Client: My target is a PqqD family protein from Microbacterium: MKRVRPSDQCAVIDDDGVVYVAPLPDGPILVLDGVSALIWQTVCDSQIDDAVAYVADATGQRPEDIAGHVDAFVTDLVRRGALVVDDHG

The starting antibody Fv is: VH: EVQLVESGGGLVQPGRSLKLSCLASGSTSSFLTLKWIRQAPGKGLEWVASIFLRDSKTYYADTVKGRFTISRDNARNTLYLQMTSLRSEDTALYYCAATAIYNSYPVIDFWGPGTVVTVSS VL: EIVLTQSPTTMAASPGEKVTLNCLASSSVSYITWYQQKSGASPKLWIYGTSNLASGVPNRFSGSGSGTSYSLAISSMEAEDVATYYCLHRESGSRLTFGAGTKLELK

The predicted pose of the binder on its target:
Amino acid sequence: MKRVRPSDQCAVIDDDGVVYVAPLPDGPILVLDGVSALIWQTVCDSQIDDAVAYVADATGQRPEDIAGHVDAFVTDLVRRGALVVDDHG
Amino acid sequence: EVQLVESGGGLVQPGRSLKLSCLASGSTSSFLTLKWIRQAPGKGLEWVASIFLRDSKTYYADTVKGRFTISRDNARNTLYLQMTSLRSEDTALYYCAATAIYNSYPVIDFWGPGTVVTVSS
Amino acid sequence: EIVLTQSPTTMAASPGEKVTLNCLASSSVSYITWYQQKSGASPKLWIYGTSNLASGVPNRFSGSGSGTSYSLAISSMEAEDVATYYCLHRESGSRLTFGAGTKLELK
Repeated sequence: MKRVRPSDQCAVIDDDGVVYVAPLPDGPILVLDGVSALIWQTVCDSQIDDAVAYVADATGQRPEDIAGHVDAFVTDLVRRGALVVDDHG
Repeated sequence: EVQLVESGGGLVQPGRSLKLSCLASGSTSSFLTLKWIRQAPGKGLEWVASIFLRDSKTYYADTVKGRFTISRDNARNTLYLQMTSLRSEDTALYYCAATAIYNSYPVIDFWGPGTVVTVSS
Repeated sequence: EIVLTQSPTTMAASPGEKVTLNCLASSSVSYITWYQQKSGASPKLWIYGTSNLASGVPNRFSGSGSGTSYSLAISSMEAEDVATYYCLHRESGSRLTFGAGTKLELK
């Protein structure tokens, strides 16, 4: 079961439901709002499957569709260096 | 095993207030939300309010918004429904319920037996 | 807001009869969940994700549909199937909408 966590190479600020992720020392700031902010917060706090269920509950969307969005989100942010895969879950 | 047990129902006059409680026992760490769902005598199910366990965000049916408040006390494993400005239309059996993950789907998988609220002059 | 219209309101069926209960959404929804409620008891999860049977639900039950039109079917009615069946839709903002229910009785 895959888990992720914020990269130590990024500063993260959660301000009024908007998540700002700044790769250090220089990089474009990622601004996550709405569903993207919810995905970030939940995947960092829990197992990815639990995050999918939480987002599906909050949005009313099919879990299968949410799983695809979460997978794409995690893949993209790992590629950008904002998330790191945690082997120990 | 998980159990949900409601209390606090009773007979009240219109315009008065009542606070319902729901004690959760067993393993509740897998719950996504806690909910109040009601059923008027001889009628169907109606969602009343939800609270998300992760962030304590609350949501209400339009029929109760502004009058009812859902809240929880984690230390006591207790869910509350504070009801004010009660109307005869609020007369119902009030269920405490929990949403959990069921094969990737969020479903209401746990229900209490309910507590009866009667609003009558 | 989405309204779920269940039909018929009441249905009677003889043992062995095929039963179909309908749930019509006022606009397109992603999926429907079904609950069974026996007299005097709390509701039980019956069908989730439109077509998946919950644990312990007999294989004579099935669920189907898409868009606005959904159904629960029983291939061969049995006495233990007497109950009220509710369809449920989950909306954004964690709102839940139940249909008014179909009461299924033995004929």

Where do they meet?

Consultant: The site covers helices and loops between target Gln41 and Glu64. The heavy chain lies against target Ala53, Tyr54 and their neighbours, the light chain reaches the Gly60 to Arg62 loop, and both meet Asp57. Numbering is sequential along each chain. All structures and binding effects here are computed predictions that experiments would have to confirm.

Client: Does binding go down with heavy-chain R54Y?

Consultant: Yes, predicted binding drops sharply. In CDR-H2, Arg54 forms a salt bridge with target Asp45 and rests against target Thr42 and Tyr54. The tyrosine candidate has no reliable pose, but a neutral ring cannot supply that charge pairing. The start remains the running best.

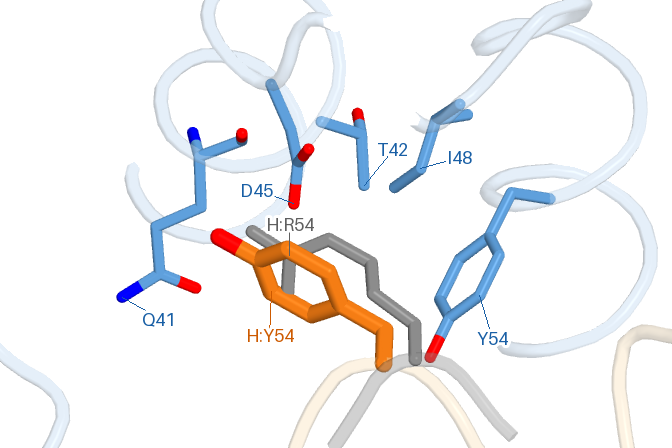
Heavy-chain R54Y is shown near target Thr42, Asp45 and Tyr54, with the old side chain gray, the new one orange and target residues blue. Dashes in these pictures mark polar contacts in a single prediction; some don't hold up in repeat predictions, and the text doesn't count them.

Client: How does heavy-chain P106L with light-chain S92H compare with the running best?

Consultant: It falls short in predicted affinity. Pro106 in CDR-H3 sits against target Ala56 and Asp57, and Ser92 in CDR-L3 against target Thr59. Both replacements are bulkier and may crowd the site, but the pose is uncertain and neither can be blamed alone.

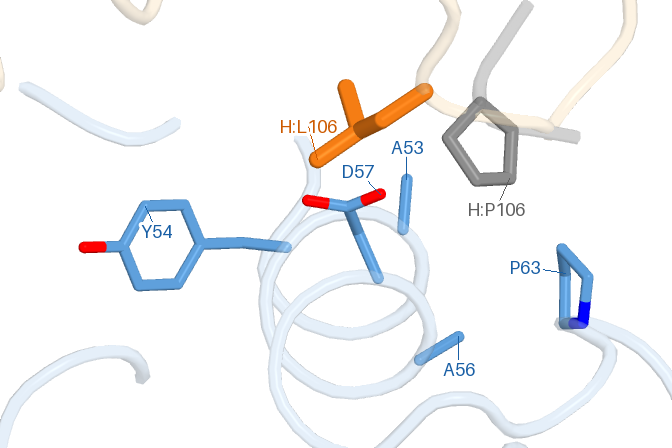
Heavy-chain P106L is shown with target Ala56, Asp57 and Pro63.

Client: Would switching to heavy-chain R54I plus Y105P improve our hit?

Consultant: No, a large setback is predicted. Isoleucine cannot pair with target Asp45. Proline lacks the ring and hydroxyl of Tyr105, which hydrogen-bonds to target Arg62 and Glu64 and lies against Pro63 and Glu64. Either loss could matter, and the new contacts are unresolved.

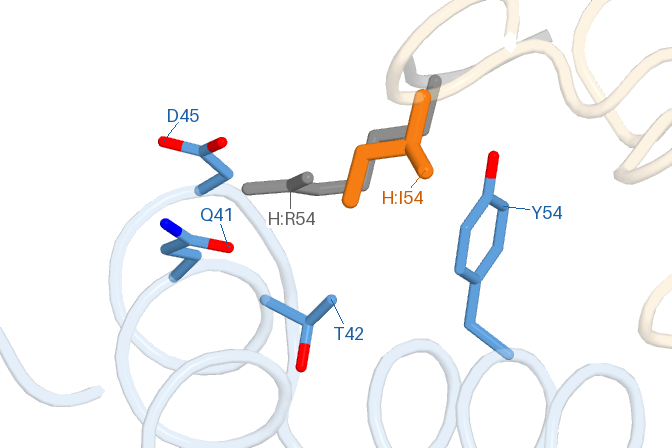
Heavy-chain R54I is laid onto the earlier design's pose beside target Thr42, Asp45 and Tyr54.

Client: Is the heavy-chain L53H candidate a weaker or stronger partner?

Consultant: Weaker, the prediction suggests. Leu53 in CDR-H2 makes no consistent target contact, and the histidine candidate cannot be placed reliably, so contacts do not explain this.

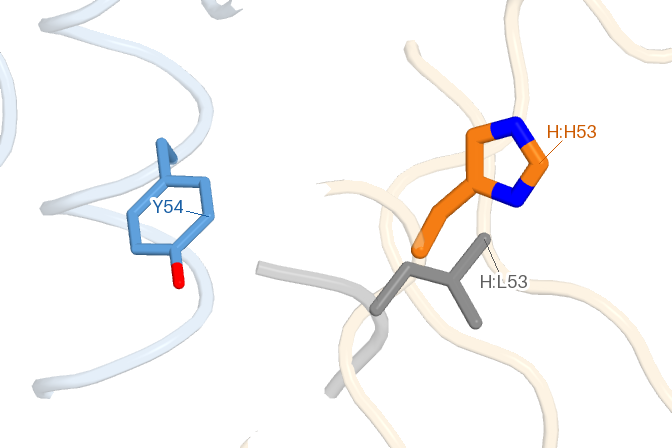
Heavy-chain L53H is shown near target Tyr54.

Client: Would light-chain S30N with T50S bind more weakly or more strongly?

Consultant: More strongly, as modelled, and both substitutions enter the running best. In CDR-L1, Asn30 keeps serine's backbone hydrogen bond to target Arg62 and adds one to the backbone of target Gly60, plausibly because its amide reaches farther. Position 50 only grazes target Arg62 with either residue. The added bond is an attractive explanation, though the substitutions are not tested separately.

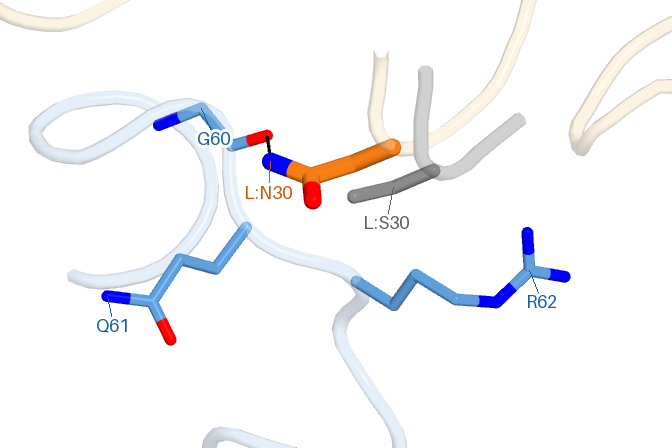
Light-chain S30N is shown with target Gly60, Gln61 and Arg62.

Client: Does binding fall after heavy-chain L32I?

Consultant: No, it is predicted to stay about level. Both isomers contact target Ala53, Tyr54 and Asp57 from CDR-H1, suggesting that this patch accepts either hydrophobic shape. The running best keeps leucine.

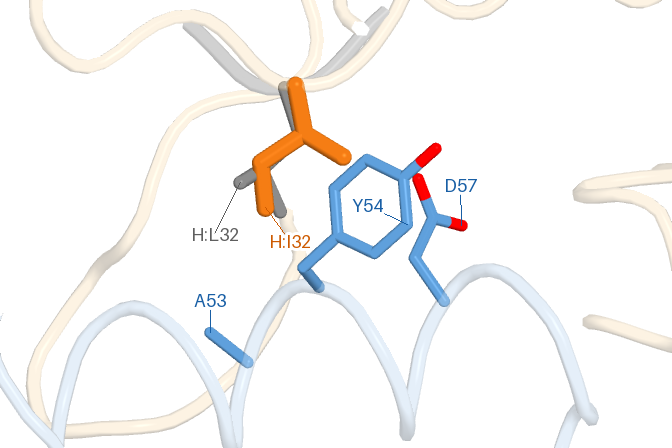
Heavy-chain L32I is shown with target Ala53, Tyr54 and Asp57.

Client: How does heavy-chain F52D compare in affinity?

Consultant: It is expected to trail the running best. Phe52 in CDR-H2 spans target Tyr54, Asp57 and Ala58. Aspartate touches only Tyr54, although it gains a hydrogen bond there. Heavy-chain Arg54 also loses target Gln41, and light-chain Ser94 loses its hydrogen bonds with target Asp57. The new bond apparently cannot replace the ring's broad coverage, and an acid near Asp57 may be repelled.

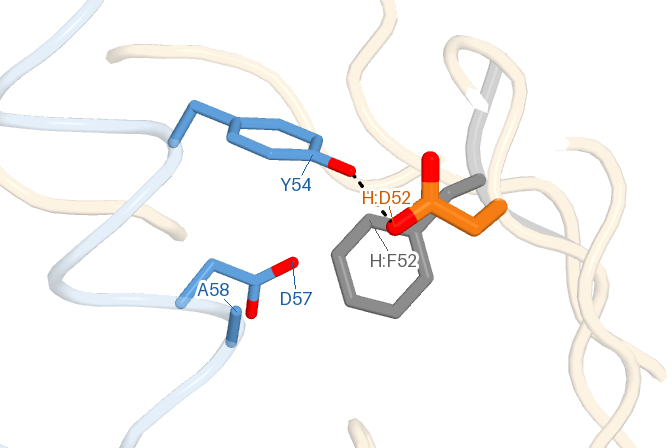
Heavy-chain F52D is shown with target Tyr54, Asp57 and Ala58.

Client: Would adopting heavy-chain F52H and P106T be an improvement?

Consultant: No, it is a major computed setback, with no dependable pose. Both original residues offer nonpolar surface around target Asp57, and both replacements are more polar. That may hurt, but their effects cannot be separated here.

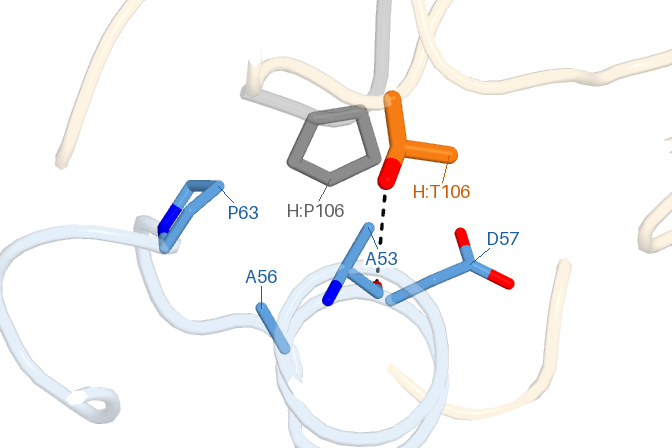
Heavy-chain P106T is shown with target Ala53, Ala56 and Asp57.

Client: Does heavy-chain P106V alone make a weaker or stronger partner?

Consultant: Much weaker, it appears from the prediction, and its placement is unclear. Valine is nonpolar too, so hydrophobicity seems insufficient against target Ala56 and Asp57. Proline's compact ring probably shapes the loop, which also fits the leucine and threonine candidates.

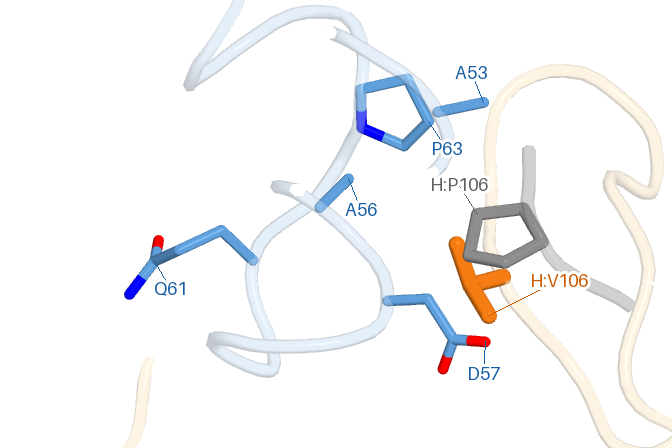
Heavy-chain P106V is shown with target Ala56, Asp57 and Gln61.

Client: Would heavy-chain Y105M with light-chain S92H bind less tightly or more?

Consultant: Far less tightly, by prediction. Methionine lacks the ring and hydroxyl that tyrosine presents to target Pro63 and Glu64, while histidine adds bulk beside target Thr59. No trustworthy pose emerges. Both candidates containing S92H fare poorly, but each carries another substitution.

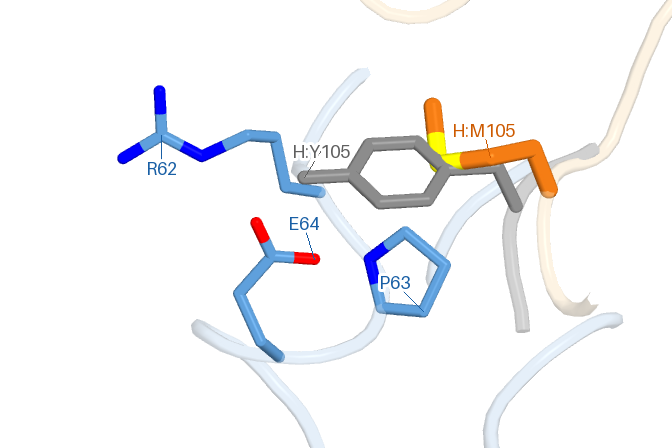
Heavy-chain Y105M is shown with target Arg62, Pro63 and Glu64.

Client: Does heavy-chain R54W lower binding?

Consultant: Yes, computed binding falls steeply. Arginine touches target Gln41, Thr42 and Tyr54 while pairing with Asp45; tryptophan's contacts cannot be assigned. Like tyrosine and isoleucine, it is uncharged, so I infer that this position favors a flexible, positive side chain.

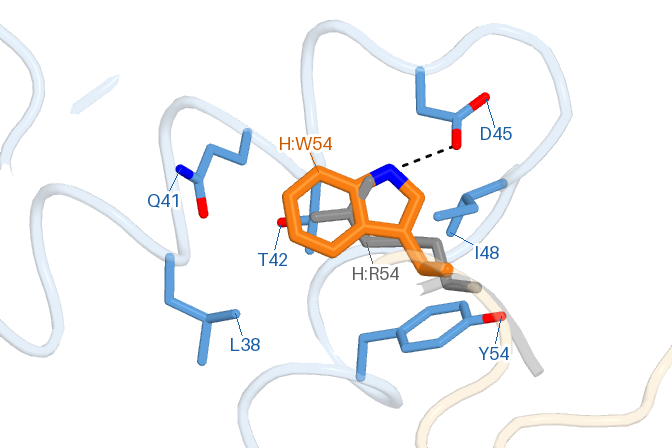
Heavy-chain R54W is shown with target Gln41, Thr42, Asp45 and Tyr54.

Client: How does light-chain E91T measure up to the running best?

Consultant: It outperforms it in predicted affinity and is carried forward. Both residues only brush target Asp57 through Gly60 from CDR-L3. Nearby, light-chain Ser94 gains contact with target Asp57, while light-chain Ser92 loses target Thr59. Removing a negative charge near Asp57 may help, or the loop may settle differently; direct contacts do not decide it.

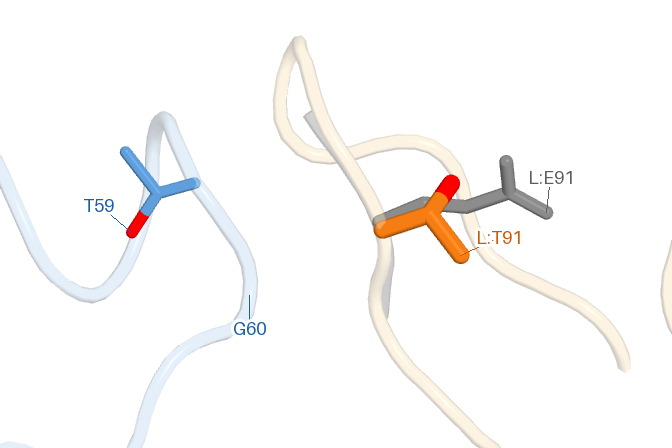
Light-chain E91T is shown with target Thr59 and Gly60.

Client: Would moving to light-chain G49Q plus G93Y improve the hit?

Consultant: No, a severe setback is expected, with no settled pose. Gly49 scarcely reaches target Arg62, whereas Gly93 makes a backbone-to-backbone hydrogen bond with target Ala58. Glycine permits close approaches and unusual turns, so a large side chain at either position could disturb the fit.

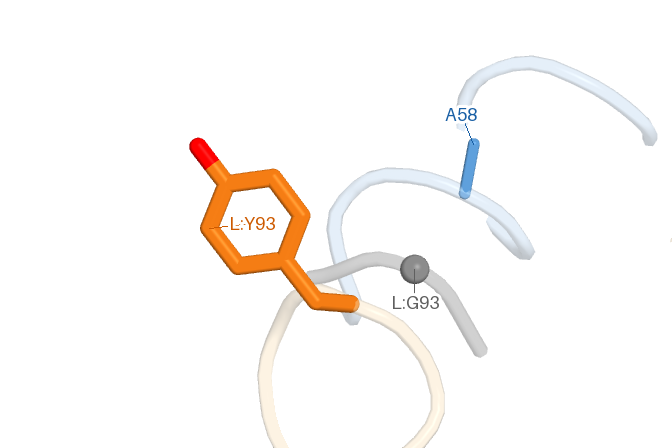
Light-chain G93Y is shown with target Ala58.

Client: Is the candidate with only heavy-chain F52H a weaker or stronger partner?

Consultant: Far weaker, as modelled. Histidine keeps target Ala58 but gives up Tyr54 and Asp57. Other contacts shift: heavy-chain Leu32 loses target Ala53, and light-chain Arg90 no longer packs against target Asp57. Gains elsewhere, including light-chain Ser92 returning to target Thr59, apparently do not compensate. As with aspartate, a smaller polar residue seems to cover this patch poorly.

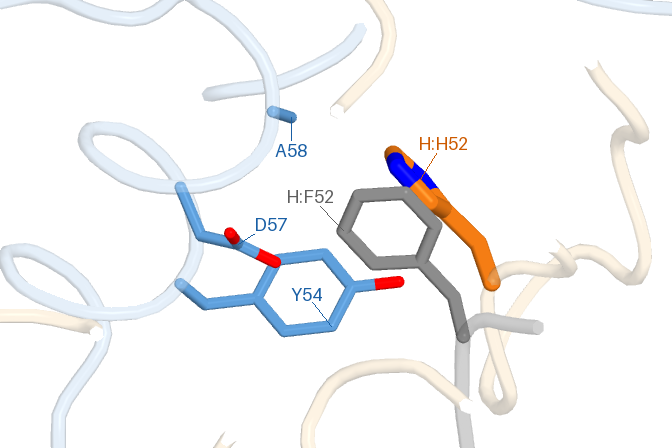
Heavy-chain F52H is shown with target Tyr54, Asp57 and Ala58.

Client: Would heavy-chain T33S weaken or strengthen binding?

Consultant: Weaken it greatly, the prediction says. Thr33 in CDR-H1 only skims target Asp57, and the serine candidate has no clear placement, so contacts leave this unexplained. Threonine's methyl group might support the local fold.

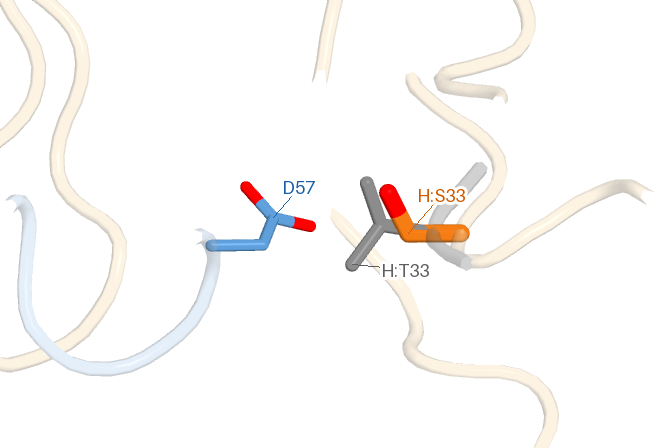
Heavy-chain T33S is shown with target Asp57.

Client: Does binding go down with heavy-chain I101P?

Consultant: No, predicted binding goes up, and this becomes the running best. Ile101 in CDR-H3 touches target Ala53, while proline reaches both Ala53 and Asp50. Heavy-chain Ser104 gains a hydrogen bond to target Asp50, and heavy-chain Arg54 trades target Thr42 for Ile48. Proline may hold the loop in a shape that suits this surface.

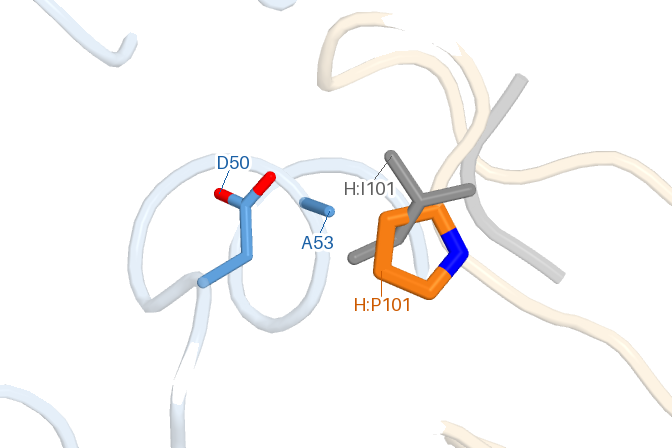
Heavy-chain I101P is shown with target Asp50 and Ala53.

Client: How does heavy-chain Y105I compare?

Consultant: Its computed affinity falls short of the running best. Isoleucine keeps target Pro63 but loses the packing and hydrogen bond with Glu64. Heavy-chain Leu32 also loses target Asp57, and light-chain Asn30 its backbone bond to target Arg62. Tyrosine's reach and polar tip probably both help, consistent with the proline and methionine candidates.

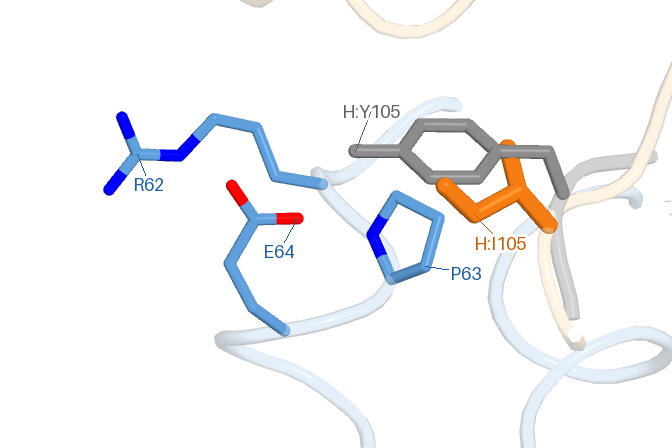
Heavy-chain Y105I is shown with target Arg62, Pro63 and Glu64.

Client: Which design comes out best overall?

Consultant: The one carrying light-chain S30N, T50S and E91T with heavy-chain I101P. It is predicted to bind far better than the start, with a confidently modelled interface: VH: EVQLVESGGGLVQPGRSLKLSCLASGSTSSFLTLKWIRQAPGKGLEWVASIFLRDSKTYYADTVKGRFTISRDNARNTLYLQMTSLRSEDTALYYCAATAPYNSYPVIDFWGPGTVVTVSS VL: EIVLTQSPTTMAASPGEKVTLNCLASSSVNYITWYQQKSGASPKLWIYGSSNLASGVPNRFSGSGSGTSYSLAISSMEAEDVATYYCLHRTSGSRLTFGAGTKLELK

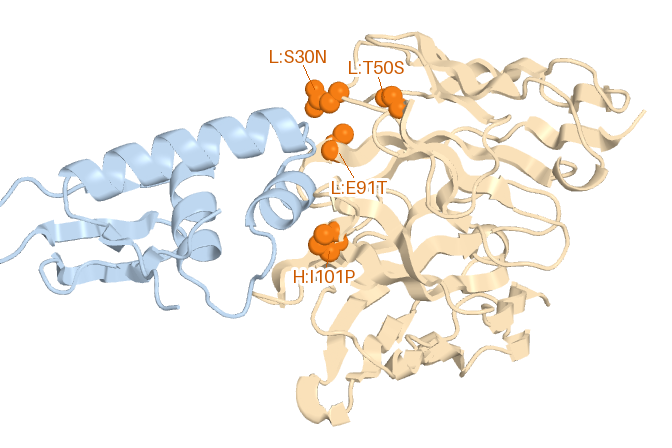
The whole final complex shows the target in pale blue and the binder in pale orange, with side chains that differ from the start as orange spheres.

Client: What does this target want from a binder?

Consultant: The predictions favor nonpolar cover over target Ala53 to Ala58, supplied by heavy-chain Phe52, Pro101, Pro106 and leucine or isoleucine at 32. They also favor partners for the target's acids: heavy-chain Arg54 for Asp45, Ser104 for Asp50 and Tyr105 for Glu64. In the final design, target Asp57 takes a salt bridge from light-chain Arg90 and hydrogen bonds from light-chain Ser94 and heavy-chain Thr33. Light-chain Asn30 and Gly93 bond to the target's backbone, and neutral threonine is preferred to glutamate at light-chain 91.

On the heavy chain, the predictions argue against uncharged rings at 54, smaller polar residues at 52, histidine at 53, and replacing Tyr105 or Pro106. They also discourage enlarging light-chain Gly49 and Gly93 together. Even a conservative change such as heavy-chain T33S can be costly where the residue seems to touch very little.